# A nanobody against an Echinicola PAS domain-containing protein

The starting design is a 122-residue nanobody that sets all three CDR loops and part of its framework against an aromatic-rich patch of a PAS domain-containing protein from Echinicola.

Target: MISNKQLKYSHKKTPLKCWDIYIQSVFSKKLPSSLEKDQATLEYFESRFNWSTGLDMLKESYDALVLTDLNESILWVNQGFQKMTGYVPQFAIGKKPSFLQGEDTSPLALRDFKKKLAVDSPFRLKLINYKFDQSPYLCEIHIFPMKNESGNTSHLLALETEI

Starting nanobody: QVQLQESGGGLVQAGGSLRLSCAASGNIDDDYQMGWYRQAPGKERELVAGILGEDIAQYADSVKGRFTISRDNAKNTVYLQMNSLKPEDTAVYYCAVARLNVGPPFKRTTYWGQGTQVTVSS

The predicted pose of the binder on its target:
């Protein structure tokens, strides 16, 4: 429906004359809005894992997506994850997201995260993480327990935004 | 503690090549990220290239296709092959090794070399 005919794009100073950027975008891009790619990939996982939770959370704004199993091992990340963190997916897959944490990451926030996981419903937290270039950033993370047809959580999906 | 010894810098004409080496003391495993950074006068230090494990390499856009990072874990050494050098590549180049967080105390530790000057004349 709405998909990819939008040509709006970011607009900086001289507002509407930045369309040269938008025109290049339109002609070079094969339409793959990152949301469309993310939706298609998560629909594949939804089918493979028989998730009953659905994917309505993708209507929210996010910079990155991280899918893990219940041991927090990363199964998949989207392109936005690499843009946000600087780490390529092939390094991140198989690791726990905690590899991004560092000296300024709050231990209290991590304990709160574990408590909220036990409630087995969506929740938010903020953590300081570290990029590939070692710079810190504040990450807001919205966690969704993904439930299978039996009603049991089988995976965790994180929608992440650099604040 | 990790100590880093850099070598290979110098003066070269535009279009030339240099190879930087950085030898690390101590045991460096897959939980360490190794890389090269550079700092030009009046500018902030920037990542040039990084390597994870033996073959997962990432590059700054300004050097893609010209620079190649590689790592020899048996020698605890990382290399930066710099080809088609340009005057804007002139900087002090620093080797860095960073231990990624693997659990409490949740600390990333980064070790830096002393730096080696690369000067590309036009």
């Amino acid at each position: 429906m709405i998909s990819n005919k939008q040509l709006k794009y970011s607009h900086k100073k001289t507002p509407l004359k930045c369309w040269d950027i938008y025109i290049q975008s339109v002609f070079s891009k094969k339409l793959p809005s990152s949301l469309e790619k993310d939706q298609a990939t998560l629909e594949y996982f939804e089918s493979r894992f028989n998730w009953s939770t659905g994917l309505d959370m993708l209507k929210e704004s996010y910079d990155a997506l991280v899918l893990t199993d219940l041991n927090e091992s990363i199964l998949w990340v989207n392109q936005g994850f690499q843009k946000m963190t600087g780490y390529v997916p092939q390094f991140a897959i198989g690791k726990k997201p905690s590899f991004l944490q560092g000296e300024d990451t709050s231990p209290l926030a991590l304990r709160d995260f574990k408590k909220k996981l036990a409630v087995d419903s969506p929740f938010r937290l903020k953590l300081i993480n570290y990029k590939f270039d070692q710079s810190p950033y504040l990450c807001e993370i919205h966690i969704f327990p993904m439930k299978n047809e039996s009603g049991n959580t089988s995976h965790l999906l994180a929608l992440e935004t650099e604040i | 503690q990790v100590q880093l010894q850099e070598s290979g810098g110098g003066l070269v004409q535009a279009g030339g090549s240099l190879r930087l080496s950085c030898a690390a003391s101590g045991n460096i495993d897959d939980d360490y990220q190794m890389g090269w950074y550079r700092q030009a006068p009046g500018k902030e230090r920037e990542l040039v290239a990084g390597i994870l494990g033996e073959d997962i390499a990432q590059y700054a856009d300004s050097v893609k296709g010209r620079f190649t990072i590689s790592r020899d874990n048996a020698k605890n050494t990382v290399y930066l092959q710099m080809n088609s050098l340009k005057p804007e590549d002139t900087a002090v180049y620093y080797c860095a090794v960073a231990r990624l967080n693997v659990g409490p105390p949740f600390k990333r530790t980064t070790y830096w070399g002393q730096g080696t000057q690369v000067t590309v004349s036009s």

All structures and outcomes here are computed predictions, untested by experiment. Numbering is sequential along each chain rather than by an antibody scheme, and residues are the binder's unless assigned to the target.

Gln33 and Leu52 lie against target Tyr87 and Phe132, while Gln58 and Asn101 hydrogen-bond to the target's backbone. Arg108 bonds to target Tyr87, Gln134 and the Phe99 backbone. Each design is built from the best so far, called the reference, and compared with it.

## Around target Tyr87

What is the net effect of I51W+L52Y+R108L? A large predicted loss in binding, with no reliable placement on the target. Leucine cannot make Arg108's side-chain hydrogen bonds, and two bulky rings in CDR2 may crowd target Phe132.

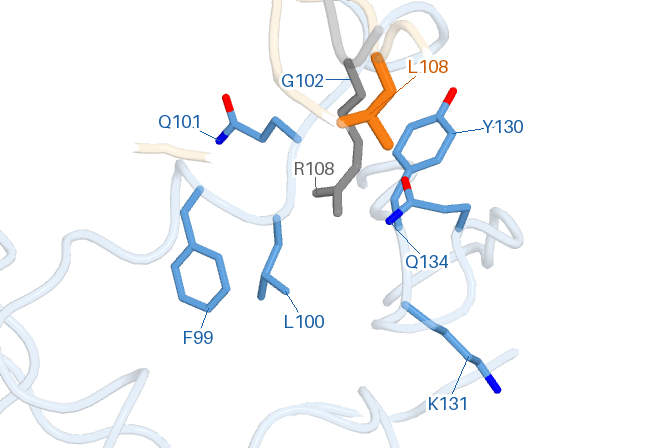
R108L laid onto the earlier pose near target Phe99, Tyr130 and Gln134, with the old side chain gray, the new one orange and target residues blue. In every panel, a dashed line is a polar contact in that particular model; only those that persist from model to model count as bonds in the text.

Where does Q33Y+R108L land relative to the reference? Far below it in the prediction, without a settled pose. Gln33 and Arg108 both hydrogen-bond to target Tyr87, so replacing them together probably removes a polar anchor.

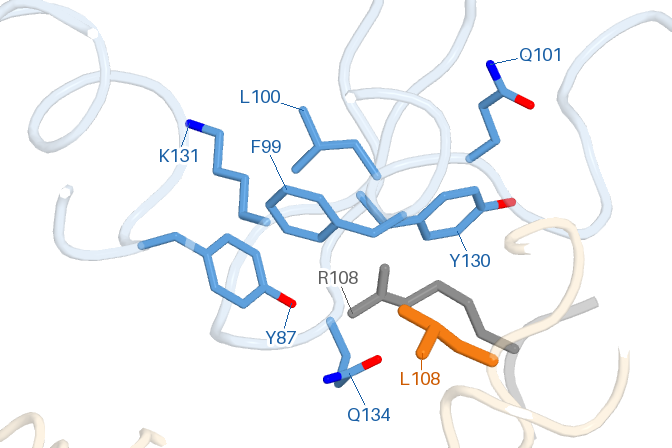
R108L laid onto the earlier pose beside target Tyr87, Phe99 and Gln134.

How does L52I+Q58L+L100V bind compared with the reference? It is predicted to bind far more weakly, and its position is uncertain. Leu58 cannot keep glutamine's bonds to the backbone of target Gly86 and Val88. Isoleucine and valine branch closer to the main chain than leucine and may fit target Phe91 less well.

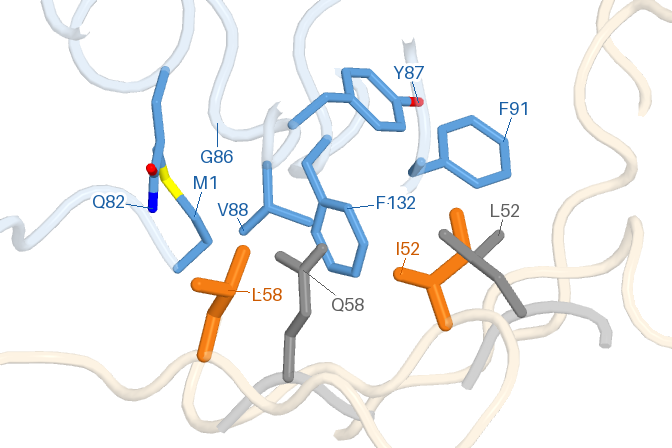
Q58L and L52I with target Gly86, Val88, Phe91 and Phe132.

## CDR3 and the aromatic patch

What does F106Y+R108K do to binding overall? It has about no net predicted effect, and the reference stays. Tyr106 loses phenylalanine's contact with target Leu110, and Asn101 comes away from target Gln101. Lys108 makes fewer bonds than arginine but still reaches target Gly102 and Gln134, suggesting that another long, positive side chain can serve here.

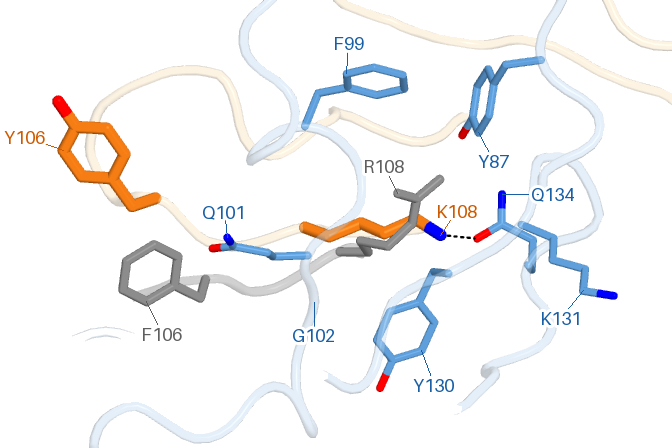
R108K and F106Y with target Tyr87, Gly102 and Gln134.

Where does G50S+L52H stand? Far below the reference in predicted binding, with no dependable pose. Leu52 normally nestles among target Tyr87, Phe91 and Phe132. The more polar histidine may suit those rings poorly, and serine adds bulk where Gly50 already grazes the target.

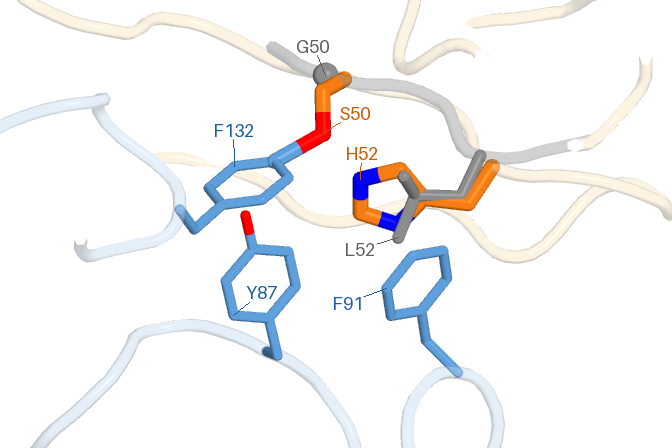
L52H and G50S with target Tyr87, Phe91 and Phe132.

How tightly does V102P+K107R bind? About as tightly as the reference, by prediction, so it is not kept. Neither valine nor proline at 102 holds a steady contact, and Arg107 only brushes target Gly102 and Glu103, as lysine does.

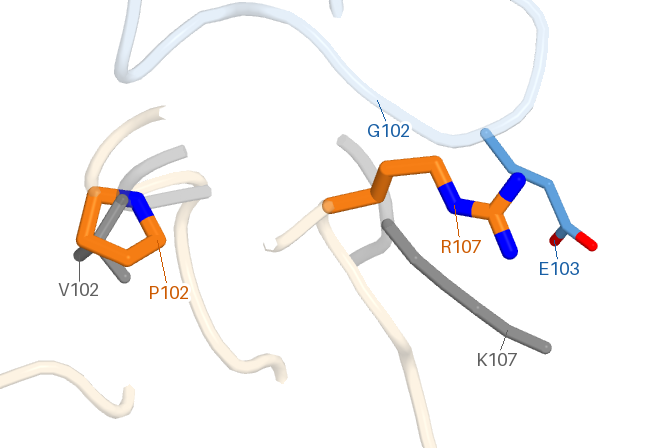
K107R and V102P with target Gly102 and Glu103.

What is the net result of L52M+R108L? A large computed loss in binding, leaving no trustworthy pose. Methionine keeps position 52 hydrophobic but alters its shape, while leucine removes Arg108's charge and hydrogen-bonding tip. R108L is a recurring suspect, though it has not appeared alone.

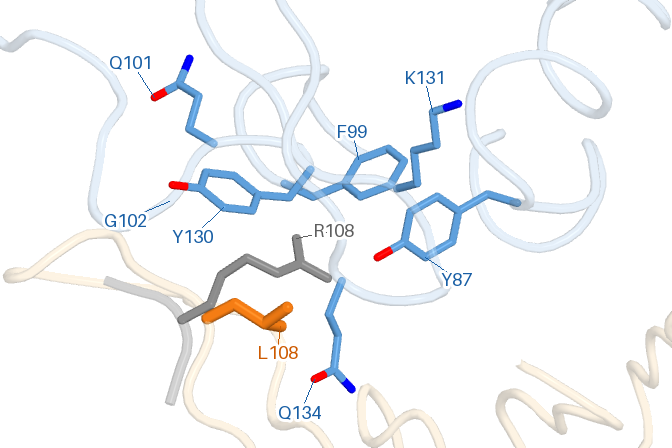
R108L with target Tyr87, Phe99, Tyr130 and Gln134.

Where does Q33D+L100V+F106L rank? Far below the reference, with no clear placement in the prediction. The shorter, charged aspartate may miss Gln33's bonds to target Tyr87 and the Phe132 backbone. The other changes shrink side chains that rest on target Phe91 and Leu110.

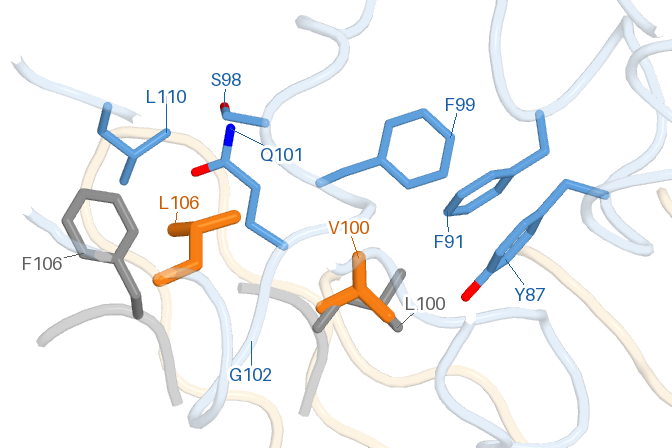
F106L and L100V with target Phe91, Phe99 and Leu110.

How does binding by Q33E+K107R+R108Y compare? It is predicted to be weaker, and the nanobody sits differently. Glu33 now bonds to target Ser106 and touches target Leu108. Tyr108 lies against target Ser106 and Ile128, with Arg107 grazing the latter. Losing both bonds to target Tyr87 may be what allows the shift.

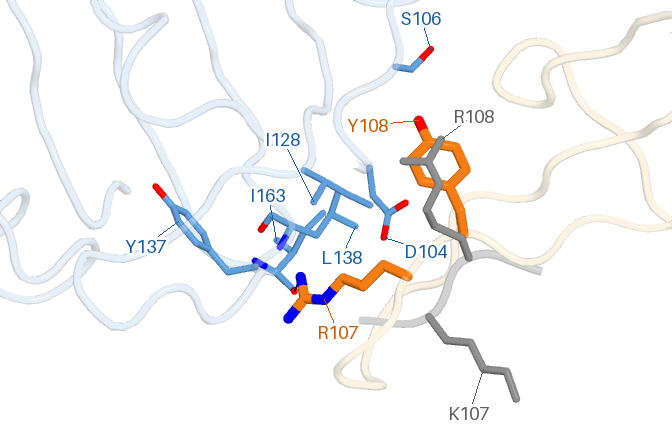
R108Y and K107R near target Ser106 and Ile128, with the old binder laid onto the new pose.

What is the net effect of A98V+V102P+K107R? A predicted gain in binding, making this the new reference. Val98 rests against target Gln134, which alanine hardly reaches, while Pro102 and Arg107 make no steady contact. Since V102P+K107R is neutral by itself, valine's extra bulk probably supplies the gain, at least in their company.

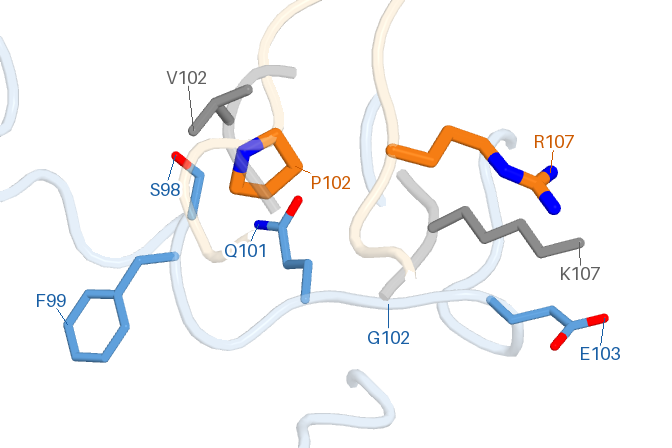
K107R and V102P with target Gln101, Gly102 and Glu103.

## Around target Phe132

Where does L52I+Q58F land? Far below the new reference in the prediction, with its pose unresolved. Phenylalanine cannot reproduce Gln58's bond to the backbone of target Gly86, and isoleucine reshapes the side chain that fills the aromatic patch.

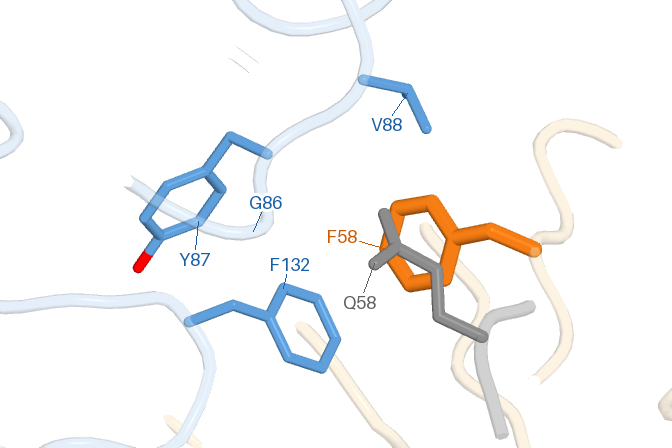
Q58F with target Gly86, Tyr87, Val88 and Phe132.

How does L52F+L100F+T110M bind? It is expected to bind far more weakly and finds no convincing position. Both leucines touch target Phe91, so two added rings may overfill that space. Methionine also lengthens a side chain that already skims target Gln134.

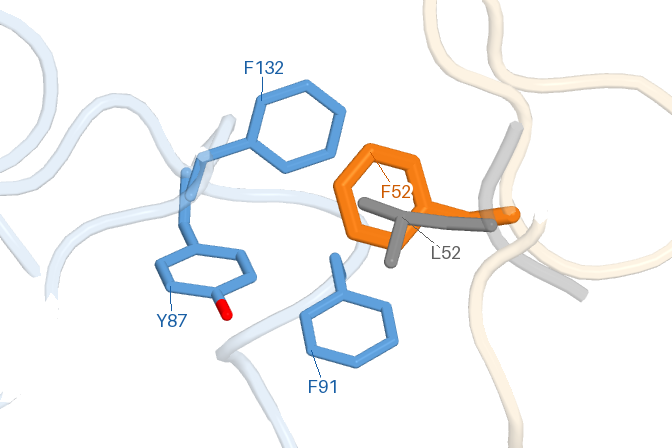
L52F with target Tyr87, Phe91 and Phe132.

What does Q58K+F106G do on balance? It gives a predicted gain in binding, and both changes join the reference. Lys58 stays against target Phe132 but lacks the bond to target Gly86 in this structure. Position 106 has no steady contact before or after, while binder Leu100 newly reaches target Tyr87. Glycine might let CDR3 settle differently, but the contacts do not show which change helps.

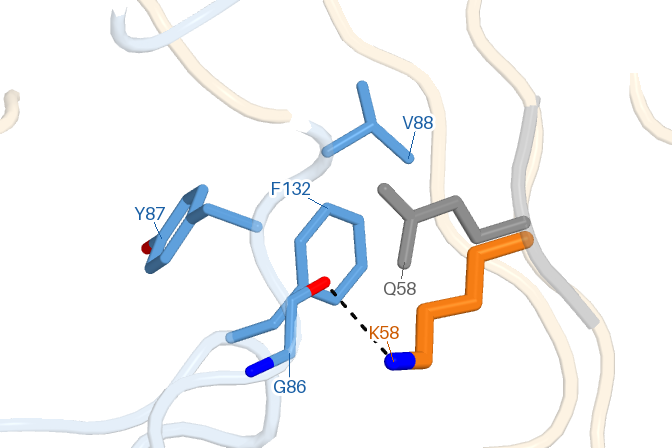
Q58K with target Gly86, Tyr87, Val88 and Phe132.

Where does D31Q+Q33M stand against the reference? Far below it, with no reliable computed pose. Asp31 only grazes target Lys95, whereas Gln33 bonds to target Tyr87 and the Phe132 backbone. Methionine cannot replace those bonds, which makes it the likelier cause.

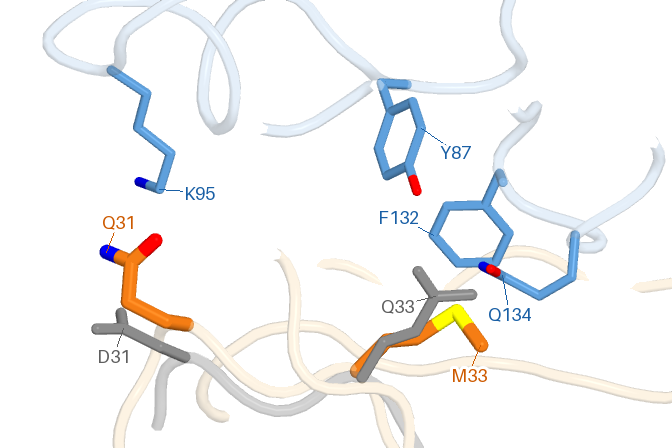
Q33M and D31Q with target Tyr87, Lys95 and Phe132.

How well does G50S+T110F hold the target? Far more weakly than the reference, by prediction. Ser50 and Phe110 turn glancing contacts with target Phe132 and Gln134 into closer packing, and Gln33 gains a bond to the latter. However, framework Tyr37 loses target Asp133, and Leu47 loses target Phe132. The added bulk may wedge the framework away.

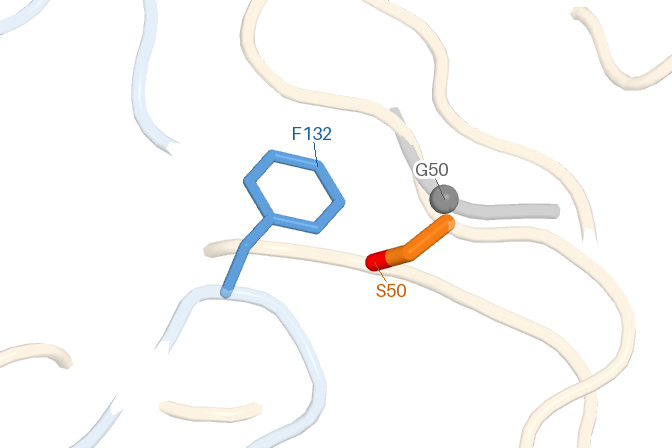
G50S beside target Phe132.

## Around target Phe91 and Phe99

What is the net result of I51G+L52F? A predicted loss in binding. Position 51 still just brushes target Phe132, but Phe52 keeps only target Phe91 among leucine's aromatic partners. New contacts from Ile56 to target Phe91 and from binder Leu100 to target Phe99 apparently do not compensate.

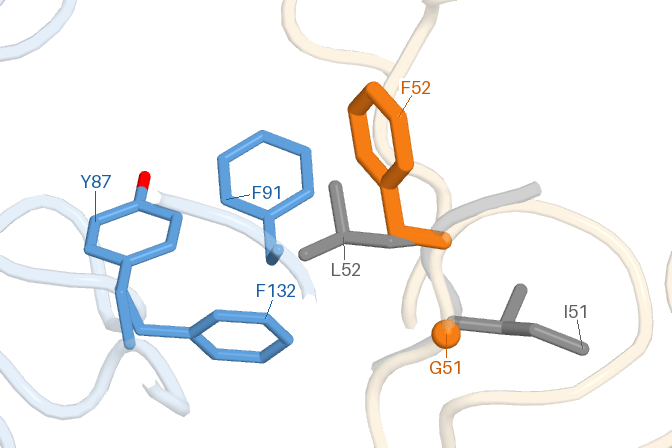
L52F and I51G with target Tyr87, Phe91 and Phe132.

Where does I56D+L100Q rank? Far below the reference in predicted binding. Asp56 gives up isoleucine's packing against target Val88 and Gln90. Gln100 leaves target Tyr87 and Phe91 to bond with target Ser98 and touch target Phe99, both of which Asn101 loses. Val98 also parts from target Gln134. New contacts by Gln33, Pro105 and Arg107 seem too little to offset the lost hydrophobic packing.

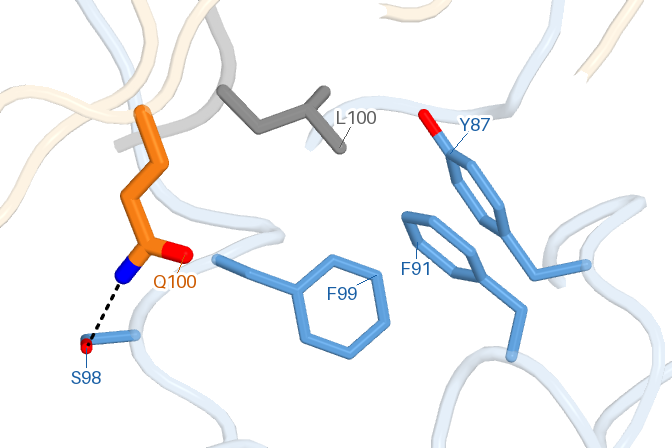
L100Q with target Tyr87, Phe91, Ser98 and Phe99.

How does D30N+D31I bind compared with the reference? It is predicted to bind more tightly and is carried forward. Neither new residue steadily touches the target, and Asp31's glancing contact with target Lys95 disappears. Neighboring Tyr32, however, now lies against target Phe91 and Phe99 and bonds to the latter's backbone, while binder Val98 and Leu100 lose their packing. Removing two negative charges may help CDR1 rearrange, though neither change is isolated.

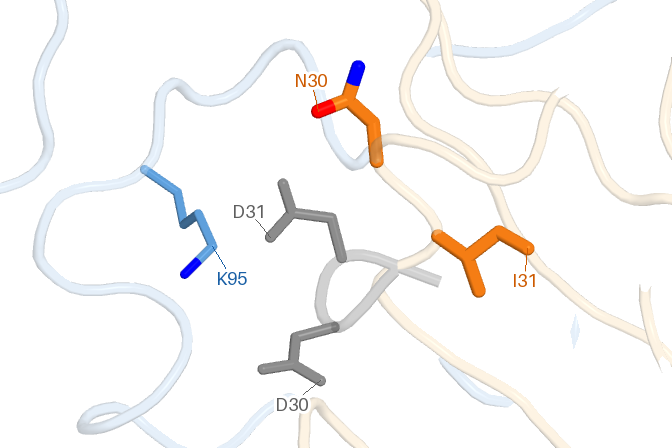
D31I and D30N with target Lys95.

## The whole interface

The best design carries D30N+D31I+Q58K+A98V+V102P+F106G+K107R. It is predicted to bind far better than the start, with a confidently modeled interface.

Final nanobody: QVQLQESGGGLVQAGGSLRLSCAASGNIDNIYQMGWYRQAPGKERELVAGILGEDIAKYADSVKGRFTISRDNAKNTVYLQMNSLKPEDTAVYYCAVVRLNPGPPGRRTTYWGQGTQVTVSS

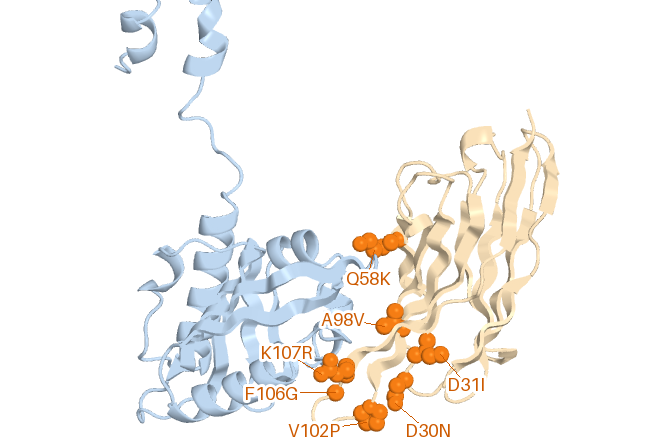
The final complex, with the target pale blue, the binder pale orange and side chains that differ from the start as orange spheres.

The predictions favor a snug hydrophobic center ringed by hydrogen bonds. Leucine at 52 fits target Tyr87, Phe91 and Phe132, with hydrophobic Ile56 and aromatic Tyr32 extending the packing. Glutamine at 33 and a long, positive side chain at 108 provide the polar anchors, and in the final complex Lys58 bonds to the backbone of target Gly86. Tyr37, Leu47, Thr110 and Trp112 cover the target from Phe132 to Gln134.

They disfavor leucine or tyrosine at 108, added bulk at 50 and 110, aspartate at 56, and the replacements tried for Gln33, Leu52 and binder Leu100, although all of these come bundled with other changes. The predicted gains come from keeping the center intact and adjusting its rim, with valine at 98, lysine at 58 alongside glycine at 106, and uncharged residues at 30 and 31.